Student: What is the target?

Tutor: It is 6,7-dimethyl-8-ribityllumazine synthase from Gammaproteobacteria, an enzyme of riboflavin biosynthesis. The site spans a helix, the neighboring strands and nearby loops.

Student: The target sequence is: MSNTSFKYAKSLEKTDFKIGIAKSKWNDKYVDMLVDSAVFHLEQNNIKNIKVIEVPGTWELVYATNALLEKYECDGVISIGVIIRGETSHYDLISQNVVSGLMNLILNTSKPVTLGILATENEAQAEERSNPNKLNKGKEFAQTILEVLNLNI

The starting design, a 74-residue minibinder, is: MTPAERFMALARELMEAIGYTLRLETDDDSGMSLFRKRLPDGTLDYRYFRMETDDPEENLRRARARAARTAAEQ

Co-folded model of the target and the binder:
């Protein structure tokens, strides 16, 4: 007995989206795990058009996300960064203002942006959330952007 | 080696030869693997392999063709 209904359901998924990923180089140990897992899951869902741009840090994610939405005409963007409290005296300032900037891009473009910024208290939290064998948040970011793009709104 | 292990081993050999690094692969029979390379312009290029048919030898031929196309694009 074949698993025909499962295969048929997968063939009906919309796959023609162009998805951008903006990633920070800062904390790339954890950021790269998030990005790798997100890309892997997008590919598993037959997304063929993925554009990845790296910027120095989390602050610059707004610039890269805007470029992905406007210049590269992505249908949606996942913005990925990791900030660990204690690395900079600007932890709260960067975290709050980057999220606010990304929300403004959503409103101004009417395109989804997944807020993939992990602001953690320590490295253990960052590792747990980014590790594909633990919480694997990168997979969740990919699932979220696909769910939102498939809303008929 | 299983067909998936042969496929992933070939993809890795071919892609590492042209400067890609293995990032993730499955530990099941799907044969999925992900590679990344930083291009000269500084952008990150990801390439994904999976077995697309039930014929192990055809899947290997497709992996070679995909790696060759990737090399030509660089």
């Amino acid at each position: 007995m074949s698993n025909t209904s499962f295969k048929y359901a997968k063939s009906l998924e919309k796959t023609d989206f162009k998805i951008g990923i903006a990633k920070s180089k800062w904390n790339d140990k954890y950021v790269d795990m998030l990005v790798d897992s997100a890309v892997f899951h997008l590919e598993q869902n037959n997304i063929k058009n993925i554009k990845v741009i790296e910027v120095p840090g989390t602050w610059e994610l707004v610039y890269a996300t805007n470029a992905l939405l406007e210049k590269y005409e992505c249908d949606g963007v996942i913005s990925i960064g990791v900030i660990i409290r204690g690395e900079t005296s600007h932890y709260d300032l960067i975290s709050q203002n980057v999220v606010s900037g990304l929300m403004n891009l959503i409103l101004n473009t009417s395109k989804p942006v997944t807020l993939g910024i992990l602001a953690t208290e320590n490295e253990a939290q960052a590792e747990e959330r980014s590790n594909p064998n633990k919480l694997n948040k990168g997979k969740e970011f990919a699932q979220t952007i696909l769910e939102v793009l498939n809303l008929n709104i | 080696m299983t067909p998936a292990e042969r496929f992933m081993a070939l993809a890795r050999e071919l892609m590492e030869a042209i400067g890609y690094t293995l990032r993730l692969e499955t530990d099941d029979d799907s044969g999925m693997s992900l590679f990344r390379k930083r291009l000269p312009d500084g952008t990150l290029d990801y390439r994904y392999f999976r077995m697309e048919t039930d014929d192990p030898e055809e899947n290997l031929r497709r992996a070679r063709a995909r790696a060759a196309r990737t090399a030509a694009e660089q």

How do they meet?

Tutor: The binder lays a three-stranded sheet against the target's helix, which presents nonpolar V35, V39 and F40 among polar D32, D36, E43 and Q44. Target V52 and E54 lie on an adjoining strand. All structures and binding effects here are computed, and none of these binders has been made or assayed.

Student: The first trial is L34I, on the binder's second strand. What happens?

Tutor: Affinity is expected to stay about the same. Isoleucine rests against target D36, V39 and F40 just as leucine does, so this spot seems to accept either shape. The starting sequence remains the working design.

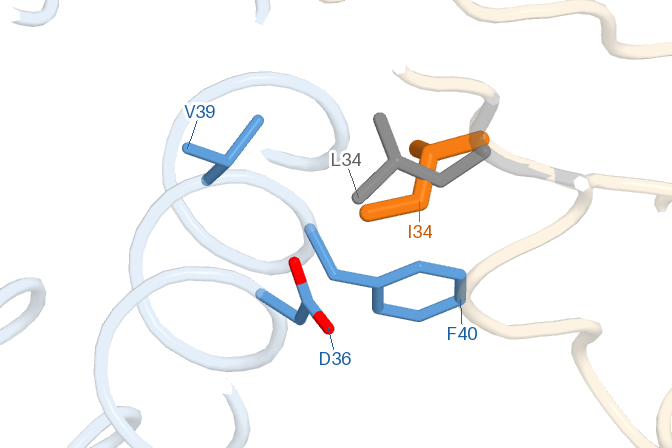
L34I beside target D36, V39 and F40, with the old side chain gray, the new one orange and target residues blue. Each close-up shows one of several predicted models, with close polar atoms joined by dashes; the discussion ignores those that don't recur across predictions.

Student: What about L34F with R50S?

Tutor: The pair is expected to reduce affinity sharply. Phenylalanine keeps target V39 and F40 but trades D36 for E43, while serine, in a binder loop, loses arginine's hydrogen bond to target N46. Binder L24 also leaves D36, and Y48 leaves F40. The larger ring may disturb its neighbors, though this trial cannot separate the edits.

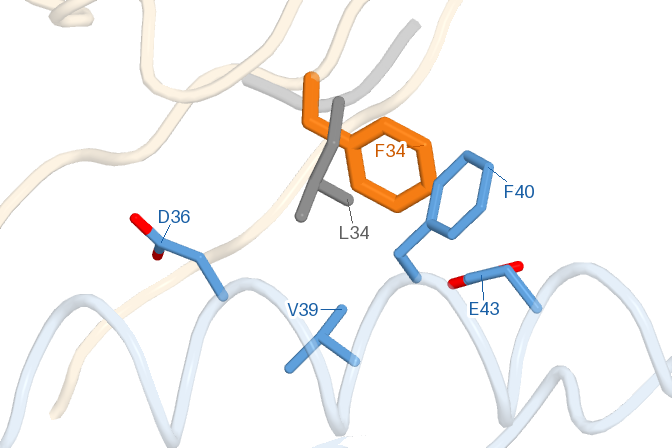
L34F with target D36, V39, F40 and E43.

Student: And Y46M, on the third strand?

Tutor: A large reduction in affinity is expected. Methionine still touches target V35, V39 and V52, but cannot replace tyrosine's hydrogen bond to D36. That suggests this position needs a ring to cover the valines, a hydroxyl to reach the aspartate, or both.

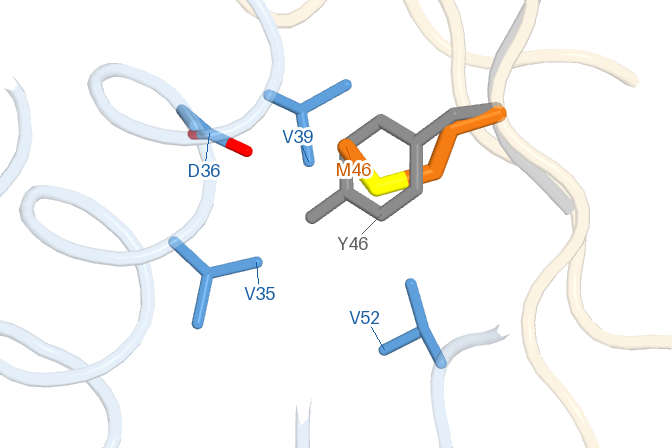
Y46M among target V35, D36, V39 and V52.

Student: How does L24I fare, on the first strand?

Tutor: It is expected to enhance affinity, and it enters the working design. Both residues touch target D36 and F40. A backbone hydrogen bond appears between binder L44 and target V52, but it also appears in the earlier trials, so the contacts don't explain the gain. Isoleucine branches close to the backbone, which suits strands and may steady this one.

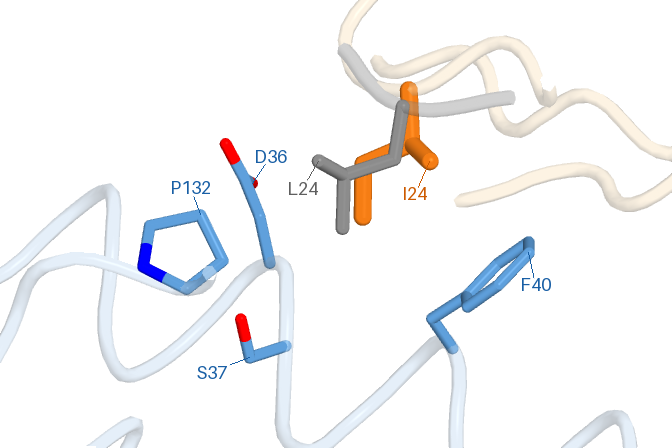
L24I near target D36, S37 and F40.

Student: What does L34W do?

Tutor: It is expected to reduce affinity greatly. Leucine nestles against target D36, V39 and F40, whereas the tryptophan variant cannot be placed reliably on the target. Given that isoleucine is tolerated, I infer that the space is too tight for a bulky ring.

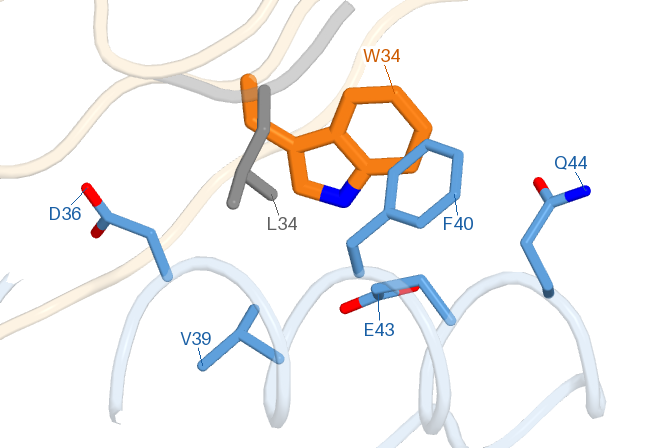
L34W with target D36, V39, F40, E43 and Q44.

Student: What comes of M32E and T43S together?

Tutor: They are expected to enhance affinity, so both join L24I in the working design. On the second strand, methionine leans on target F40 and Q44; glutamate keeps the F40 contact and hydrogen-bonds to Q44. On the third, serine only grazes target K51 and V52, much like threonine. The new hydrogen bond is a plausible cause, but neither edit is tried alone.

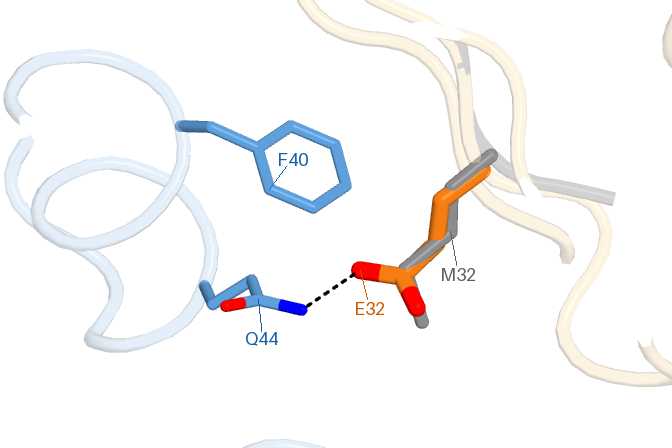
M32E beside target F40 and Q44.

Student: Suppose the edits are S43R and Y48R?

Tutor: Expect a steep reduction in affinity. In the working design, third-strand Y48 lies across target F40, E43 and Q44, but this variant has no dependable binding arrangement. Losing that ring could matter, as could placing arginine near the target's positive K51.

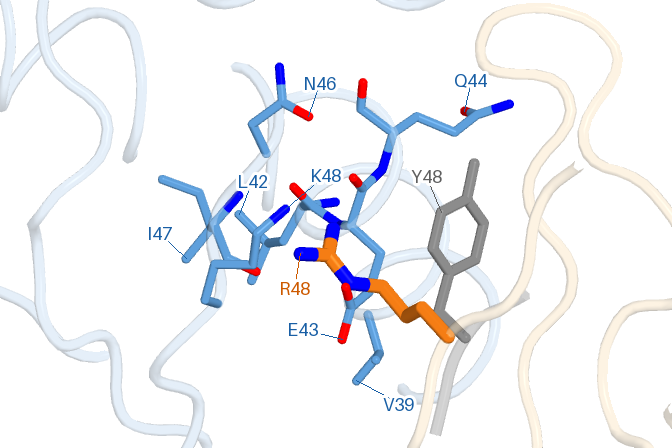
Y48R near target V39, E43 and Q44, with the variant laid onto the earlier design's pose.

Student: What about Y48K alone?

Tutor: It too is expected to reduce affinity greatly. Lysine touches only target E43, giving up F40 and Q44. The hydrogen bonds from binder E32 to target Q44 and from binder R50 to target N46 also vanish, and a new salt bridge between binder D41 and target K51 does not compensate. A flexible, charged chain seems a poor substitute for tyrosine's flat face.

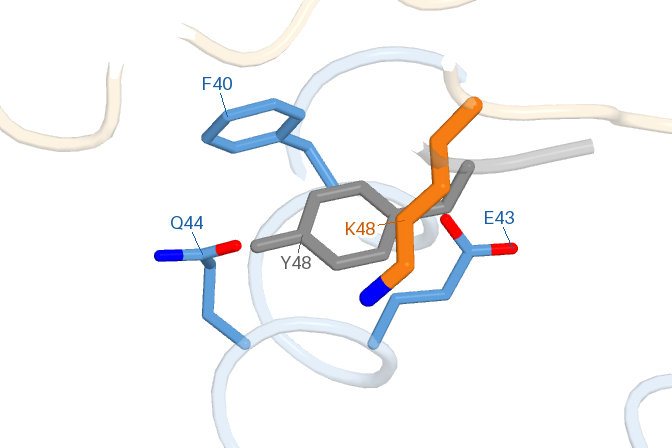
Y48K with target F40, E43 and Q44.

Student: And Y48K combined with R50Q?

Tutor: Affinity is expected to fall relative to the working design, though less steeply. Here lysine reaches target F40 and E43 but still misses Q44. Glutamine makes no lasting contact, losing the bond to target N46 but also arginine's closeness to positive K48. Removing that charge may soften the cost of the lysine.

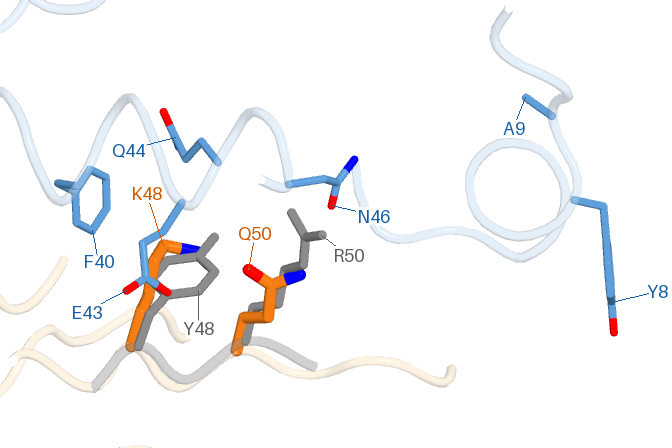
Y48K and R50Q near target F40, E43, Q44 and N46.

Student: How about L44V, on the third strand?

Tutor: Little change in affinity is expected, so the working design stands. Valine keeps both the side-chain contact and the backbone hydrogen bond with target V52, while salt bridges elsewhere rearrange. Backbone pairing does not require a particular side chain, which may explain the tolerance.

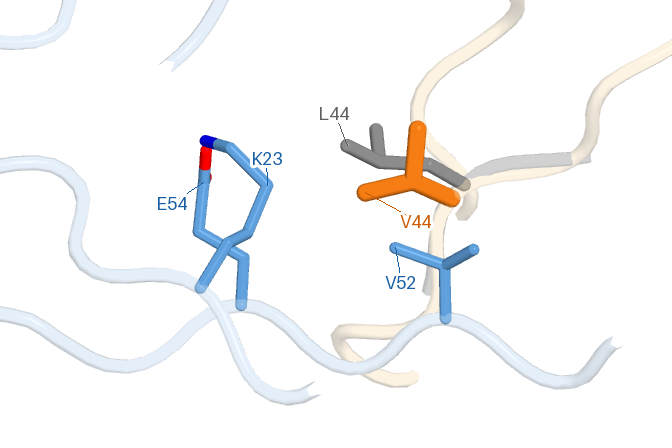
L44V beside target K23, V52 and E54.

Student: What of L44F with R50M?

Tutor: The expected affinity is essentially unchanged. Phenylalanine preserves the V52 interactions and also reaches target K23 and E54. Methionine loses the bond to target N46, and binder R23 loses its salt bridge to target D32. There seems to be room for a ring at position 44, but the pair brings no net benefit and is not kept.

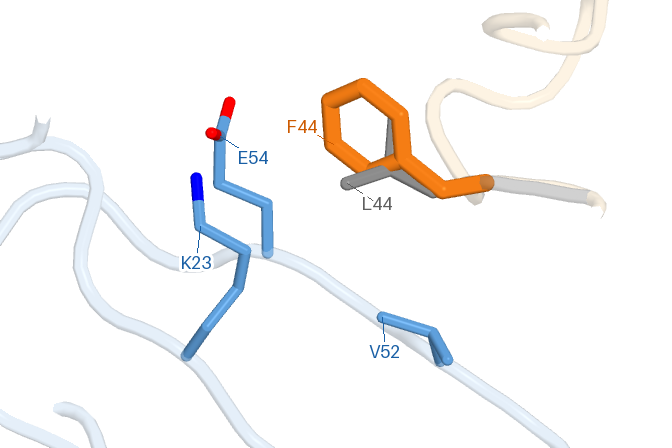
L44F beside target K23, V52 and E54.

Student: What does R50A do by itself?

Tutor: It is expected to leave affinity about level, and arginine stays. Alanine gives up the hydrogen bond to target N46 along with the like-charge approach to K48. These may offset each other, or both may be weak in an exposed loop. Either way, this hints that L34F drives the earlier loss with R50S.

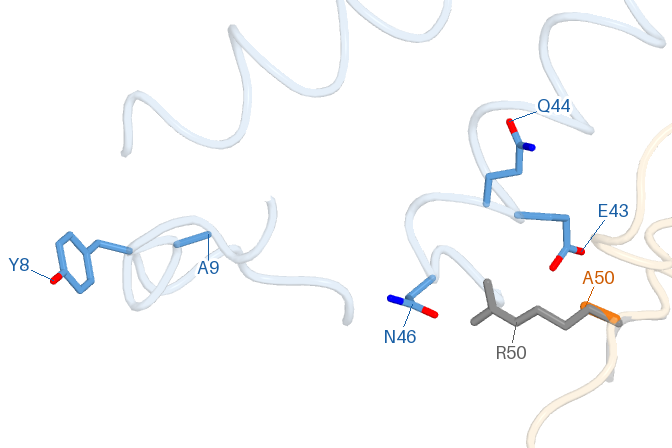
R50A near target E43, Q44 and N46.

Student: And S43E?

Tutor: No real shift in affinity is expected, so serine is retained. Where serine only brushes the target, glutamate forms a salt bridge with its K51, and binder G42 gains a backbone hydrogen bond to target E54. Water competes for exposed polar groups, which may be why these additions bring so little.

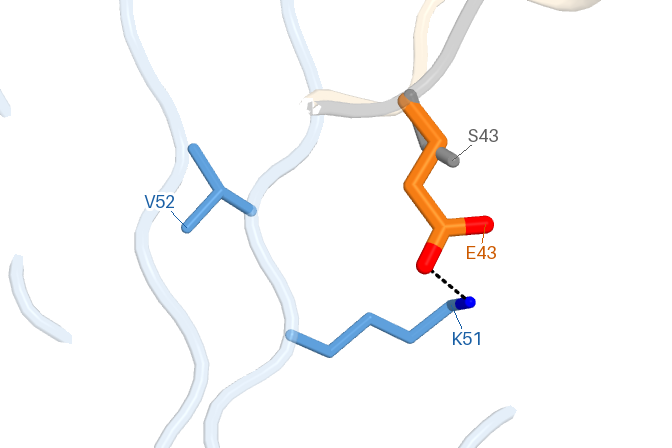
S43E beside target K51 and V52.

Student: What happens with R23M and Y46L?

Tutor: Together they are expected to reduce affinity severely. First-strand R23 normally forms salt bridges with target D32 and D36, while Y46 covers the valines and hydrogen-bonds to D36. The variant's position on the target is uncertain. Neither replacement can hydrogen-bond to an aspartate through its side chain. The result fits Y46M, but leaves R23's own contribution unresolved.

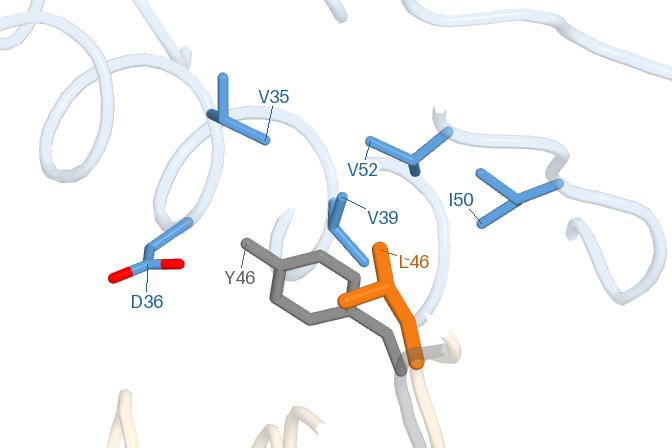
Y46L among target V35, D36, V39 and V52, with the variant laid onto the earlier design's pose.

Student: How does I24Y compare?

Tutor: It is expected to reduce affinity. Isoleucine touches target D36 and F40, while tyrosine keeps only F40. The longer ring probably fits less snugly against the helix than a compact aliphatic side chain.

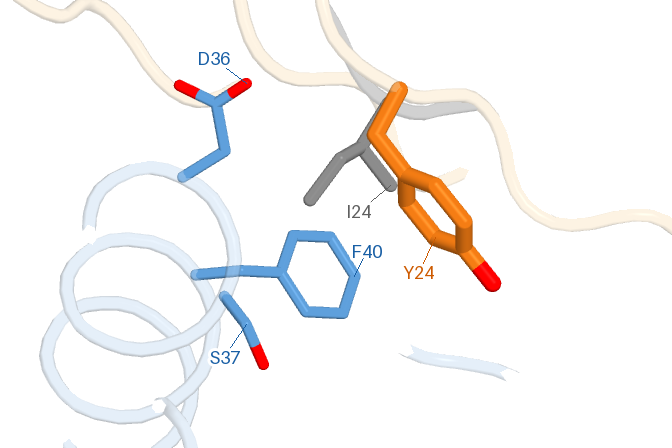
I24Y near target D36, S37 and F40.

Student: And R36L with R50N?

Tutor: A major reduction in affinity is expected, and no trustworthy model of the complex emerges. Leucine cannot make the salt bridge from the binder's second-strand R36 to target D32, and asparagine replaces the arginine that bonds to target N46. Since R50A is tolerated, R36L is the likelier cause, although it is never tried alone.

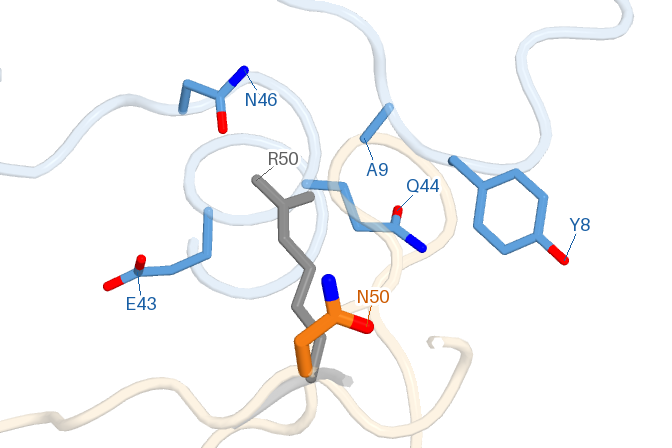
R50N near target E43, Q44 and N46, with the variant laid onto the earlier design's pose.

Student: Which design is best overall?

Tutor: The working design carrying L24I, M32E and T43S. Its interface is modelled with confidence, and these edits together are expected to enhance affinity greatly over the start.

Its sequence is: MTPAERFMALARELMEAIGYTLRIETDDDSGESLFRKRLPDGSLDYRYFRMETDDPEENLRRARARAARTAAEQ

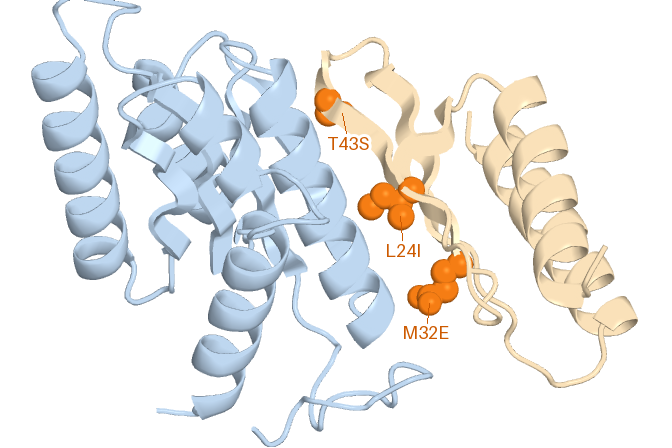
The whole final complex, with the target pale blue, the binder pale orange and side chains that differ from the start as orange spheres.

Student: So what does this target want from a binder?

Tutor: The predictions favor close-fitting cover over its helix, with polar partners alongside. Binder position 24 does best with isoleucine, and 34 takes leucine or isoleucine, both beside target D36 and F40. Tyrosine is favored at binder 46, covering target V35, V39 and V52 while bonding to D36, and at binder 48, across target F40, E43 and Q44.

On evidence from paired edits only, they also favor binder E32 facing target Q44, and keeping binder R23 and R36 by the target's aspartates. Binder positions 43, 44 and 50 are more forgiving, and extra contacts there bring no clear predicted gain. The changes to avoid are bulky rings at binder 24 or 34, aliphatic replacements for Y46 and positive side chains in place of Y48.